The binder covers a patch of ethanolamine-phosphate cytidylyltransferase made mostly of loops, with a few helix and strand residues at the edges. This surface mixes aromatic and aliphatic side chains with charged ones of both signs.

Target sequence, possibly one domain of the enzyme: MAEVAVERKNVYCDGIFDLCHIGHQNLFRNASKLGTHVFVGVVGDKDANNYKRPPIMTAAEREAQVLGCKHVDKVISEALCFGMTEEFLKEHDIHICAVGQEYFDRFPDPEDDPYYKVPRKMGIAVPLPRFDGLSTSDLIQRVKDRM

Starting minibinder, 64 residues: SFPLMRELRRLAKENGVSFEEVEHRVFSALAANDIDLADISDEEIIEDAKEVIEKLKEEQRAAQ

Backbone model:
Amino acid sequence: MAEVAVERKNVYCDGIFDLCHIGHQNLFRNASKLGTHVFVGVVGDKDANNYKRPPIMTAAEREAQVLGCKHVDKVISEALCFGMTEEFLKEHDIHICAVGQEYFDRFPDPEDDPYYKVPRKMGIAVPLPRFDGLSTSDLIQRVKDRM
Amino acid sequence: SFPLMRELRRLAKENGVSFEEVEHRVFSALAANDIDLADISDEEIIEDAKEVIEKLKEEQRAAQ
């Protein structure tokens, strides 16, 4: 009676996840297909550039919503936009980084990718399809249009 | 290297500001606003960078 052990595969994705809309939830569902556990880094409020609009929800609110998603096993608070270093990945035992296809399309050479250069050069970044159906900007516009 | 990153380096150098700071502020702002990279052109990123550069120059003057 041989017991088959499932090898641990921690899949990491990061982002702002403002409003935690269905596009974000679709990302988590697709990430769950790449491994056994899904870890999600939520970018903190301090990393935002002040010439652009800050997120509608606070970091604490965005973290709480992400943690409530069906496929998310762990939330890492205060992720940095450029924080996916080799040291970070090793510290959190991350085996696969789920990265939107648009980053590969925009930065074909990993050396030019300011966000995901490190996991791409390590060979652990896996592209996931872009969700075309909804964005935070679309939702903001819908609210504006109804006011 | 892509023409976009070459242009950002050129603009930073011409204006006496750090390319690394320009890069950090521009691309962190895109991430913070959940802007889809498929929906923004290189020209739009360059215009954002020019705004960042002017702000950095103002900060340098204020620090003196």

All structures and binding effects here come from calculation, with nothing measured. Each round alters the best design so far, which I call the template.

## Round 1: positions 25 and 42

Bottom line on phenylalanine in place of Arg25 plus glutamate in place of Asp42: predicted binding is essentially unaffected. Arg25, in the binder's second helix, has no steady partner, and the new ring only grazes target Tyr51. In the third helix, Asp42 forms a salt bridge with target Arg106, which the longer glutamate reduces to a marginal contact. The template stays.

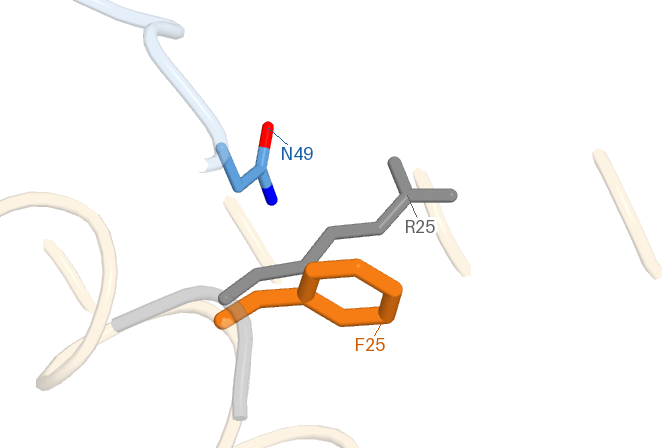
Phenylalanine in place of Arg25 near target Asn49, with the old side chain gray, the new one orange and target residues blue. In every panel, a dashed line is a polar contact in that particular model; only those that persist from model to model count as bonds in the text.

## Round 2: position 27

Against the template, the variant with proline in place of Phe27 loses heavily on predicted affinity. Phe27, in the second helix, nestles among target Phe82, Phe107, Pro114 and Tyr115, with a backbone hydrogen bond to Tyr115. The variant has no reliable placement on the target. Proline removes a ring well suited to this aromatic cluster and may also distort the helix, so the template keeps Phe27.

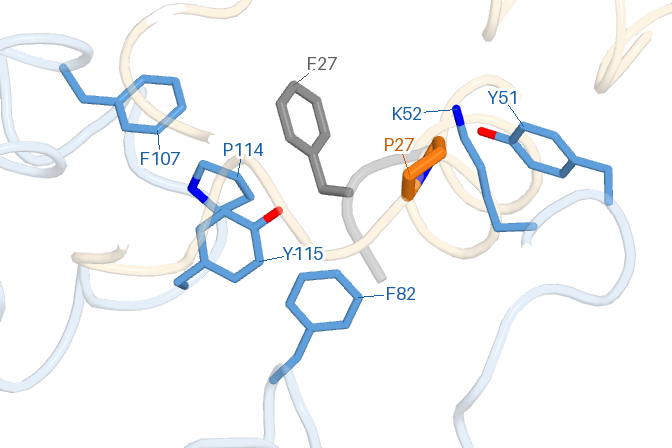
Proline in place of Phe27, laid onto the template's pose, with target Phe82, Phe107, Pro114 and Tyr115.

## Round 3: positions 25 and 36

Assuming the binder acquires proline in place of Arg25 and leucine in place of Asp36, the modelled complex is about as stable as before. Pro25 just brushes target Tyr51. In the loop after the second helix, Leu36 still rests against target Arg130 but gives up both the salt bridge to it and an unfavorable closeness to target Glu102, changes that may offset each other. Elsewhere, binder Asn33 gains a backbone hydrogen bond to target Ser137, binder Asp34 settles against target Thr136, and binder Phe27 loses contact with target Phe107. Neither substitution is kept.

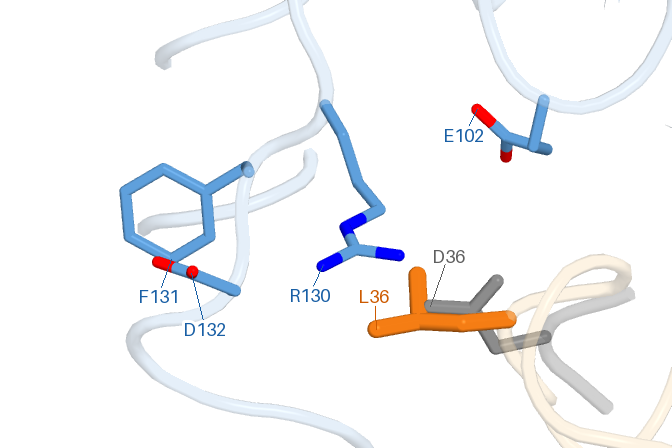
Leucine in place of Asp36, with target Glu102, Arg130, Phe131 and Asp132.

## Round 4: position 26

Per the model, binding moves downward with glycine in place of Val26. The valine has no steady target contact, so lost contacts don't explain this, and the variant's pose is uncertain. Glycine favors flexibility and may loosen the helix right beside Phe27. Val26 stays.

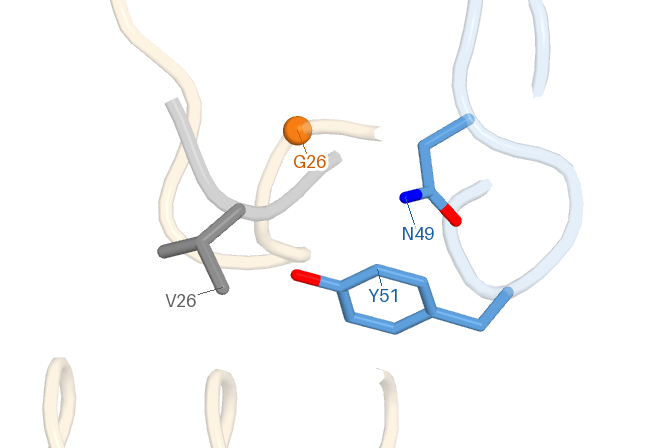
Glycine in place of Val26, laid onto the template's pose, with target Asn49 and Tyr51.

## Round 5: position 27

Glutamine in place of Phe27 gives a far looser predicted binder than the template. Again no dependable pose emerges to replace the one with the ring against target Phe82, Phe107, Pro114 and Tyr115. Glutamine sits comfortably in helices, so the likeliest cause shared with proline is the loss of a large nonpolar side chain. The substitution is dropped.

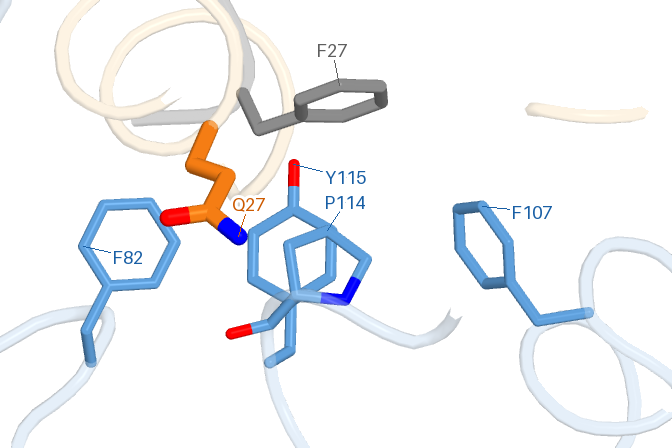
Glutamine in place of Phe27, laid onto the template's pose, with target Phe82, Phe107, Pro114 and Tyr115.

## Round 6: positions 2 and 45

Bottom line on tyrosine in place of Phe2 with valine in place of Ile45: no real change in predicted binding. Near the binder's N-terminus, Phe2 only skims target Asp112. Tyr2 lies against target Pro108 and Asp112, hydrogen bonds to the backbone of Arg106 and adds a backbone hydrogen bond to Asp112. Position 45, in the third helix, hardly reaches target Arg106 with either side chain. Contacts made by a mobile chain end may be worth little, and the template stands.

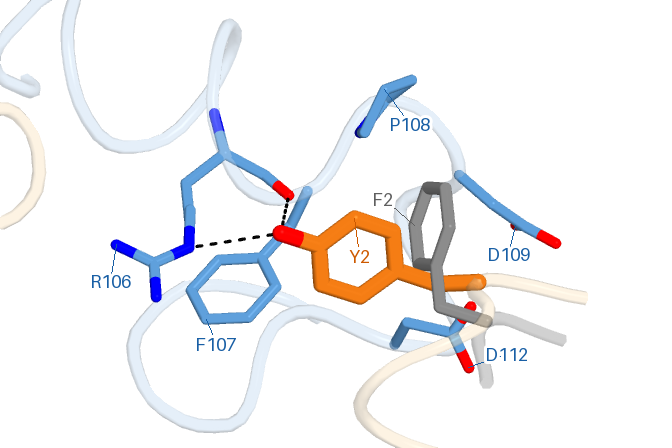
Tyrosine in place of Phe2, with target Arg106, Pro108 and Asp112.

## Round 7: position 2

Against the template, alanine in place of Phe2 roughly ties on predicted affinity. Alanine makes the same faint contact with target Asp112, which suggests the ring contributes little. The substitution is not adopted.

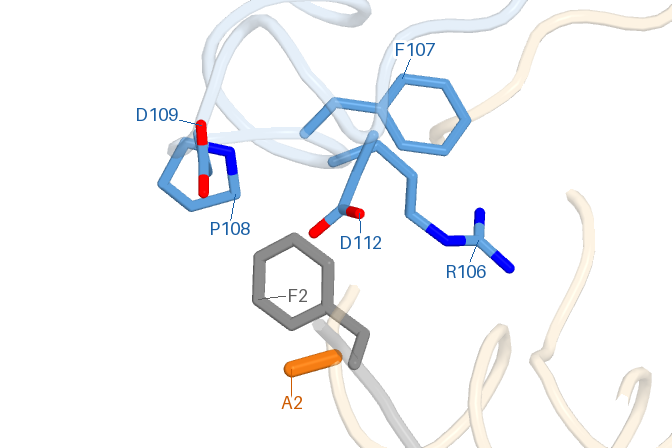
Alanine in place of Phe2, with target Arg106, Pro108 and Asp112.

## Round 8: positions 2 and 32

With serine in place of Phe2 and methionine in place of Ala32, the complex is expected to be more stable. Ser2 turns the faint contact with target Asp112 into a backbone hydrogen bond. In the second helix, Ala32 reaches only target Ala48, whereas the long, flexible methionine also meets Ile16, Val43, Asp47 and Cys81. Covering that largely nonpolar surface is a plausible source of the gain, but neither substitution is tested alone. Both enter the template.

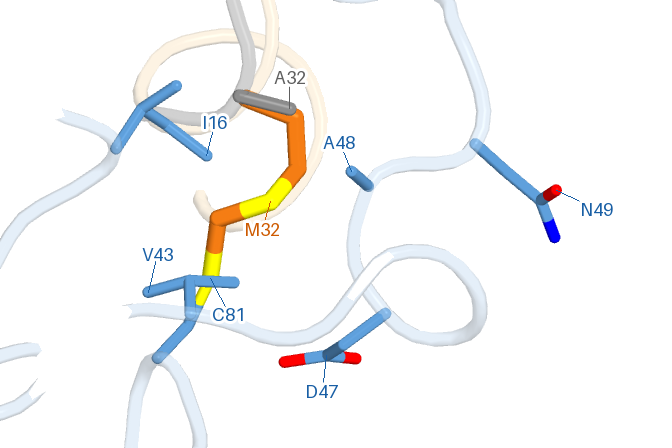
Methionine in place of Ala32, with target Ile16, Val43, Asp47, Ala48 and Cys81.

## Round 9: position 1

Per the model, arginine in place of Ser1 moves binding neither up nor down. The serine scarcely contacts target Asp112, while arginine forms a salt bridge with it, and binder Asp34 gains a hydrogen bond to target Thr136. A charge pair at the chain's tip probably competes with water and yields little. Ser1 remains.

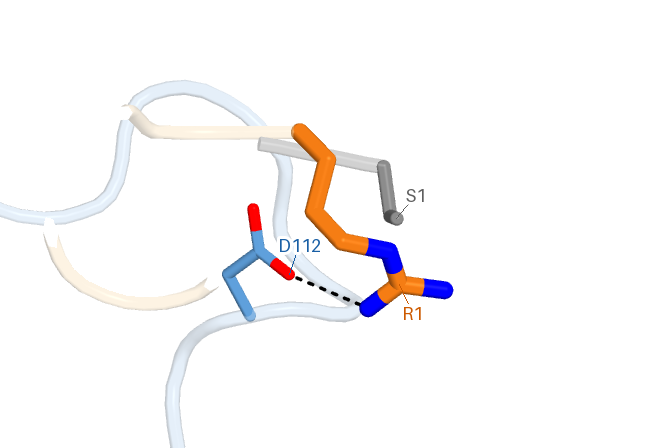
Arginine in place of Ser1, with target Asp112.

## Round 10: position 27

Proline in place of Phe27, now on the template carrying Ser2 and Met32, makes a much looser predicted binder. As before, the variant cannot be placed with confidence. The added methionine apparently cannot make up for the ring's contacts with target Phe82, Phe107, Pro114 and Tyr115, and the template is unchanged.

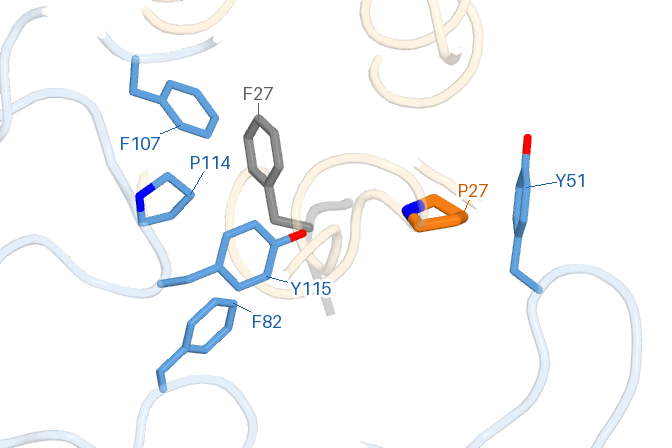
Proline in place of Phe27, laid onto the template's pose, with target Tyr51, Phe82, Phe107, Pro114 and Tyr115.

## Round 11: position 1

Bottom line on aspartate in place of Ser1: predicted binding is about the same. A passing contact with target Asp112 becomes a close approach of two negative charges. Since neither attraction nor repulsion registers here, the position is probably too exposed or mobile to matter. The template keeps its serine.

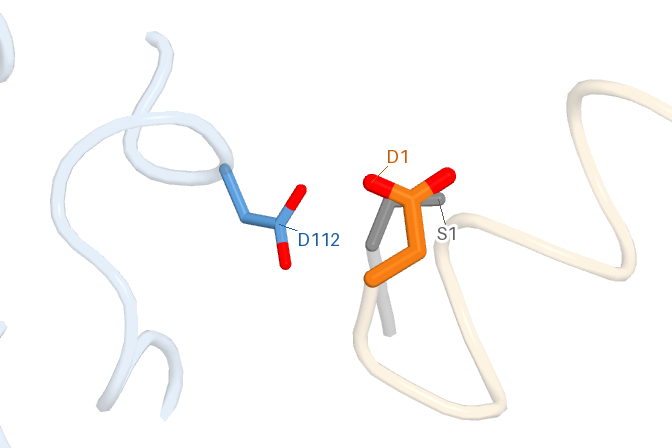
Aspartate in place of Ser1, with target Asp112.

## Round 12: position 34

Against the template, glutamine in place of Asp34 wins on predicted affinity. This loop aspartate only brushes target Arg53 and Thr136, whereas glutamine lies against target Ile16 and hydrogen bonds to Asp18. A longer, neutral amide can donate a hydrogen bond to a carboxylate that aspartate would repel, which may explain the gain. Meanwhile binder Met32 picks up target Tyr51, and binder Ser28 lets go of target Cys81. Gln34 is carried forward.

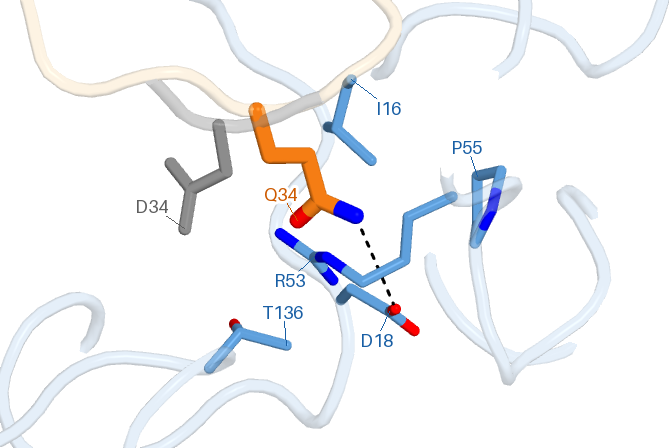
Glutamine in place of Asp34, with target Ile16, Asp18, Arg53 and Thr136.

## Round 13: position 37

Assuming the binder acquires isoleucine in place of Leu37, the modelled complex is more stable. In the same loop, leucine sits against target Tyr103, Arg106 and Phe107, with a backbone hydrogen bond to Arg106. Isoleucine keeps all of that and adds target Glu102. The two are isomers, so this looks like a matter of shape: branching nearer the backbone may fit the groove better or steady the loop. Ile37 joins the template.

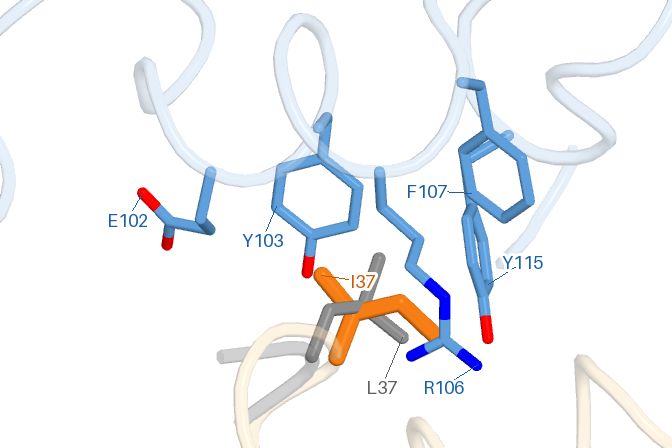
Isoleucine in place of Leu37, with target Glu102, Tyr103, Arg106 and Phe107.

## Round 14: positions 24 and 36

Per the model, binding holds about level with lysine in place of His24 and serine in place of Asp36. In the second helix, lysine leans on target Phe82 as histidine does. Ser36 trades the salt bridge with target Arg130 for a hydrogen bond and removes the negative charge near target Glu102. As with leucine, the lost attraction and lost repulsion may cancel. Neither is kept.

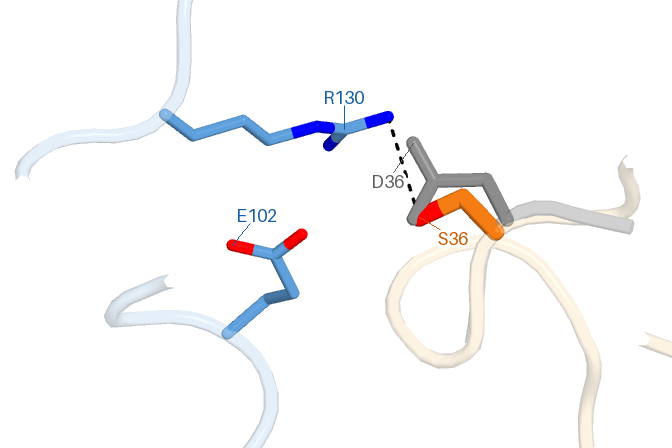
Serine in place of Asp36, with target Glu102 and Arg130.

## Round 15: positions 1 and 38

Leucine in place of Ser1 together with glutamate in place of Ala38 gives a looser predicted binder than the template. Leu1, like serine, hardly meets target Asp112. In the loop, Ala38 lightly contacts target Glu102 and Arg130. Glu38 forms a salt bridge with Arg130, but it presses against Glu102 and comes near target Asp105. Binder Asp39 loses its own bridge to Arg130, while binder Asp36 is no longer close to Glu102. Given how tolerant position 1 has been, I suspect the crowding of acids, though the pair is not separated. Both are dropped.

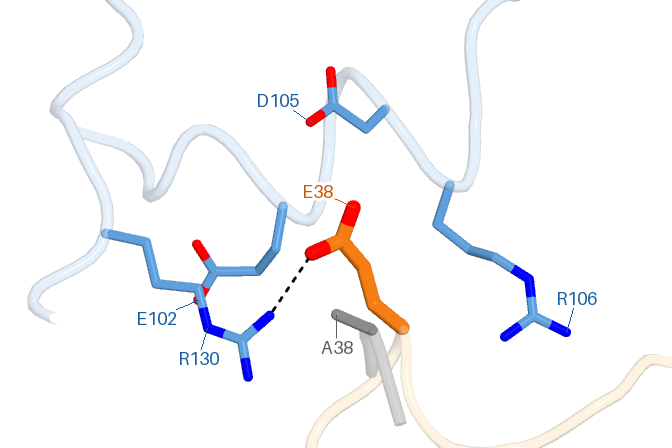
Glutamate in place of Ala38, with target Glu102, Asp105, Arg106 and Arg130.

## Round 16: position 31

Bottom line on phenylalanine in place of Ala31: improved predicted binding. One helical turn from Phe27, the alanine only just reaches target Ile16, Cys81 and Tyr115. The ring makes full contact with these and with Gly15 and Val43, apparently filling a nonpolar hollow that a methyl group leaves mostly empty. Phe31 is kept.

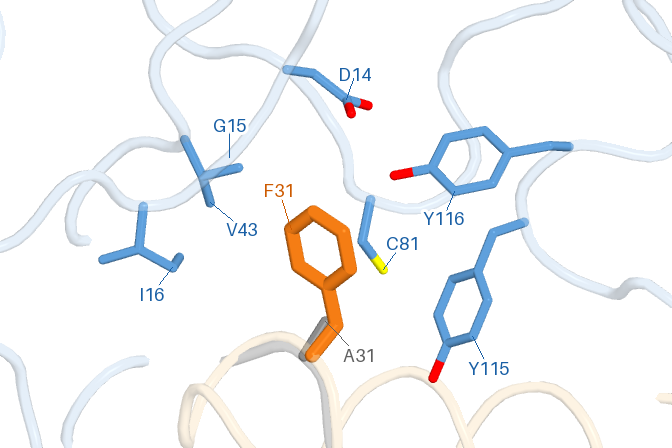
Phenylalanine in place of Ala31, with target Gly15, Ile16, Val43, Cys81 and Tyr115.

## What this target wants

The best design overall carries Ser2, Phe31, Met32, Gln34 and Ile37. It is predicted to bind far better than the start, with a confidently modelled interface.

Final sequence: SSPLMRELRRLAKENGVSFEEVEHRVFSALFMNQIDIADISDEEIIEDAKEVIEKLKEEQRAAQ

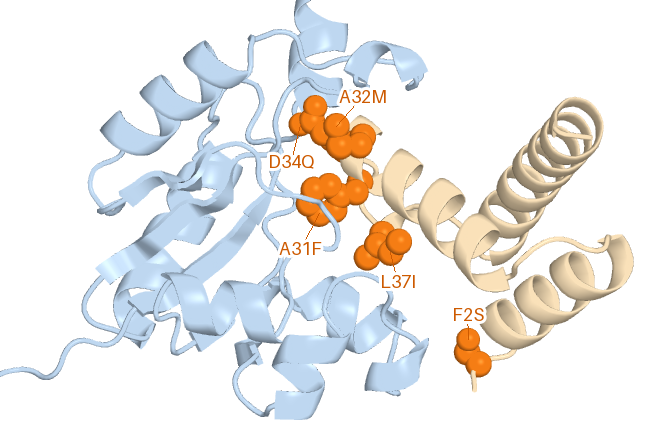
The final complex, with the target pale blue, the binder pale orange and side chains that differ from the start as orange spheres.

The predictions favor large nonpolar side chains along the binder's second helix: Phe27 against target Phe82, Phe107, Pro114 and Tyr115, and Phe31 in the hollow by Ile16, Val43 and Cys81. Met32 extends this patch to target Tyr51, although its benefit is seen only together with Ser2.

In the following loop, they favor a neutral amide at 34, which ends up against target Ile16 and Asp18 with a hydrogen bond to Thr136, and isoleucine at 37, beside target Tyr103 and Phe107. Binder Asp36 and Asp39 pair with target Arg130, and Asp42 with Arg106, though variants lacking the bridge from 36 or 42 hold level. Positions 1, 24, 25 and 45 also appear tolerant.

The predictions argue against proline or glutamine at 27, glycine at 26 and, less certainly, another acid at 38, close to target Glu102 and Asp105.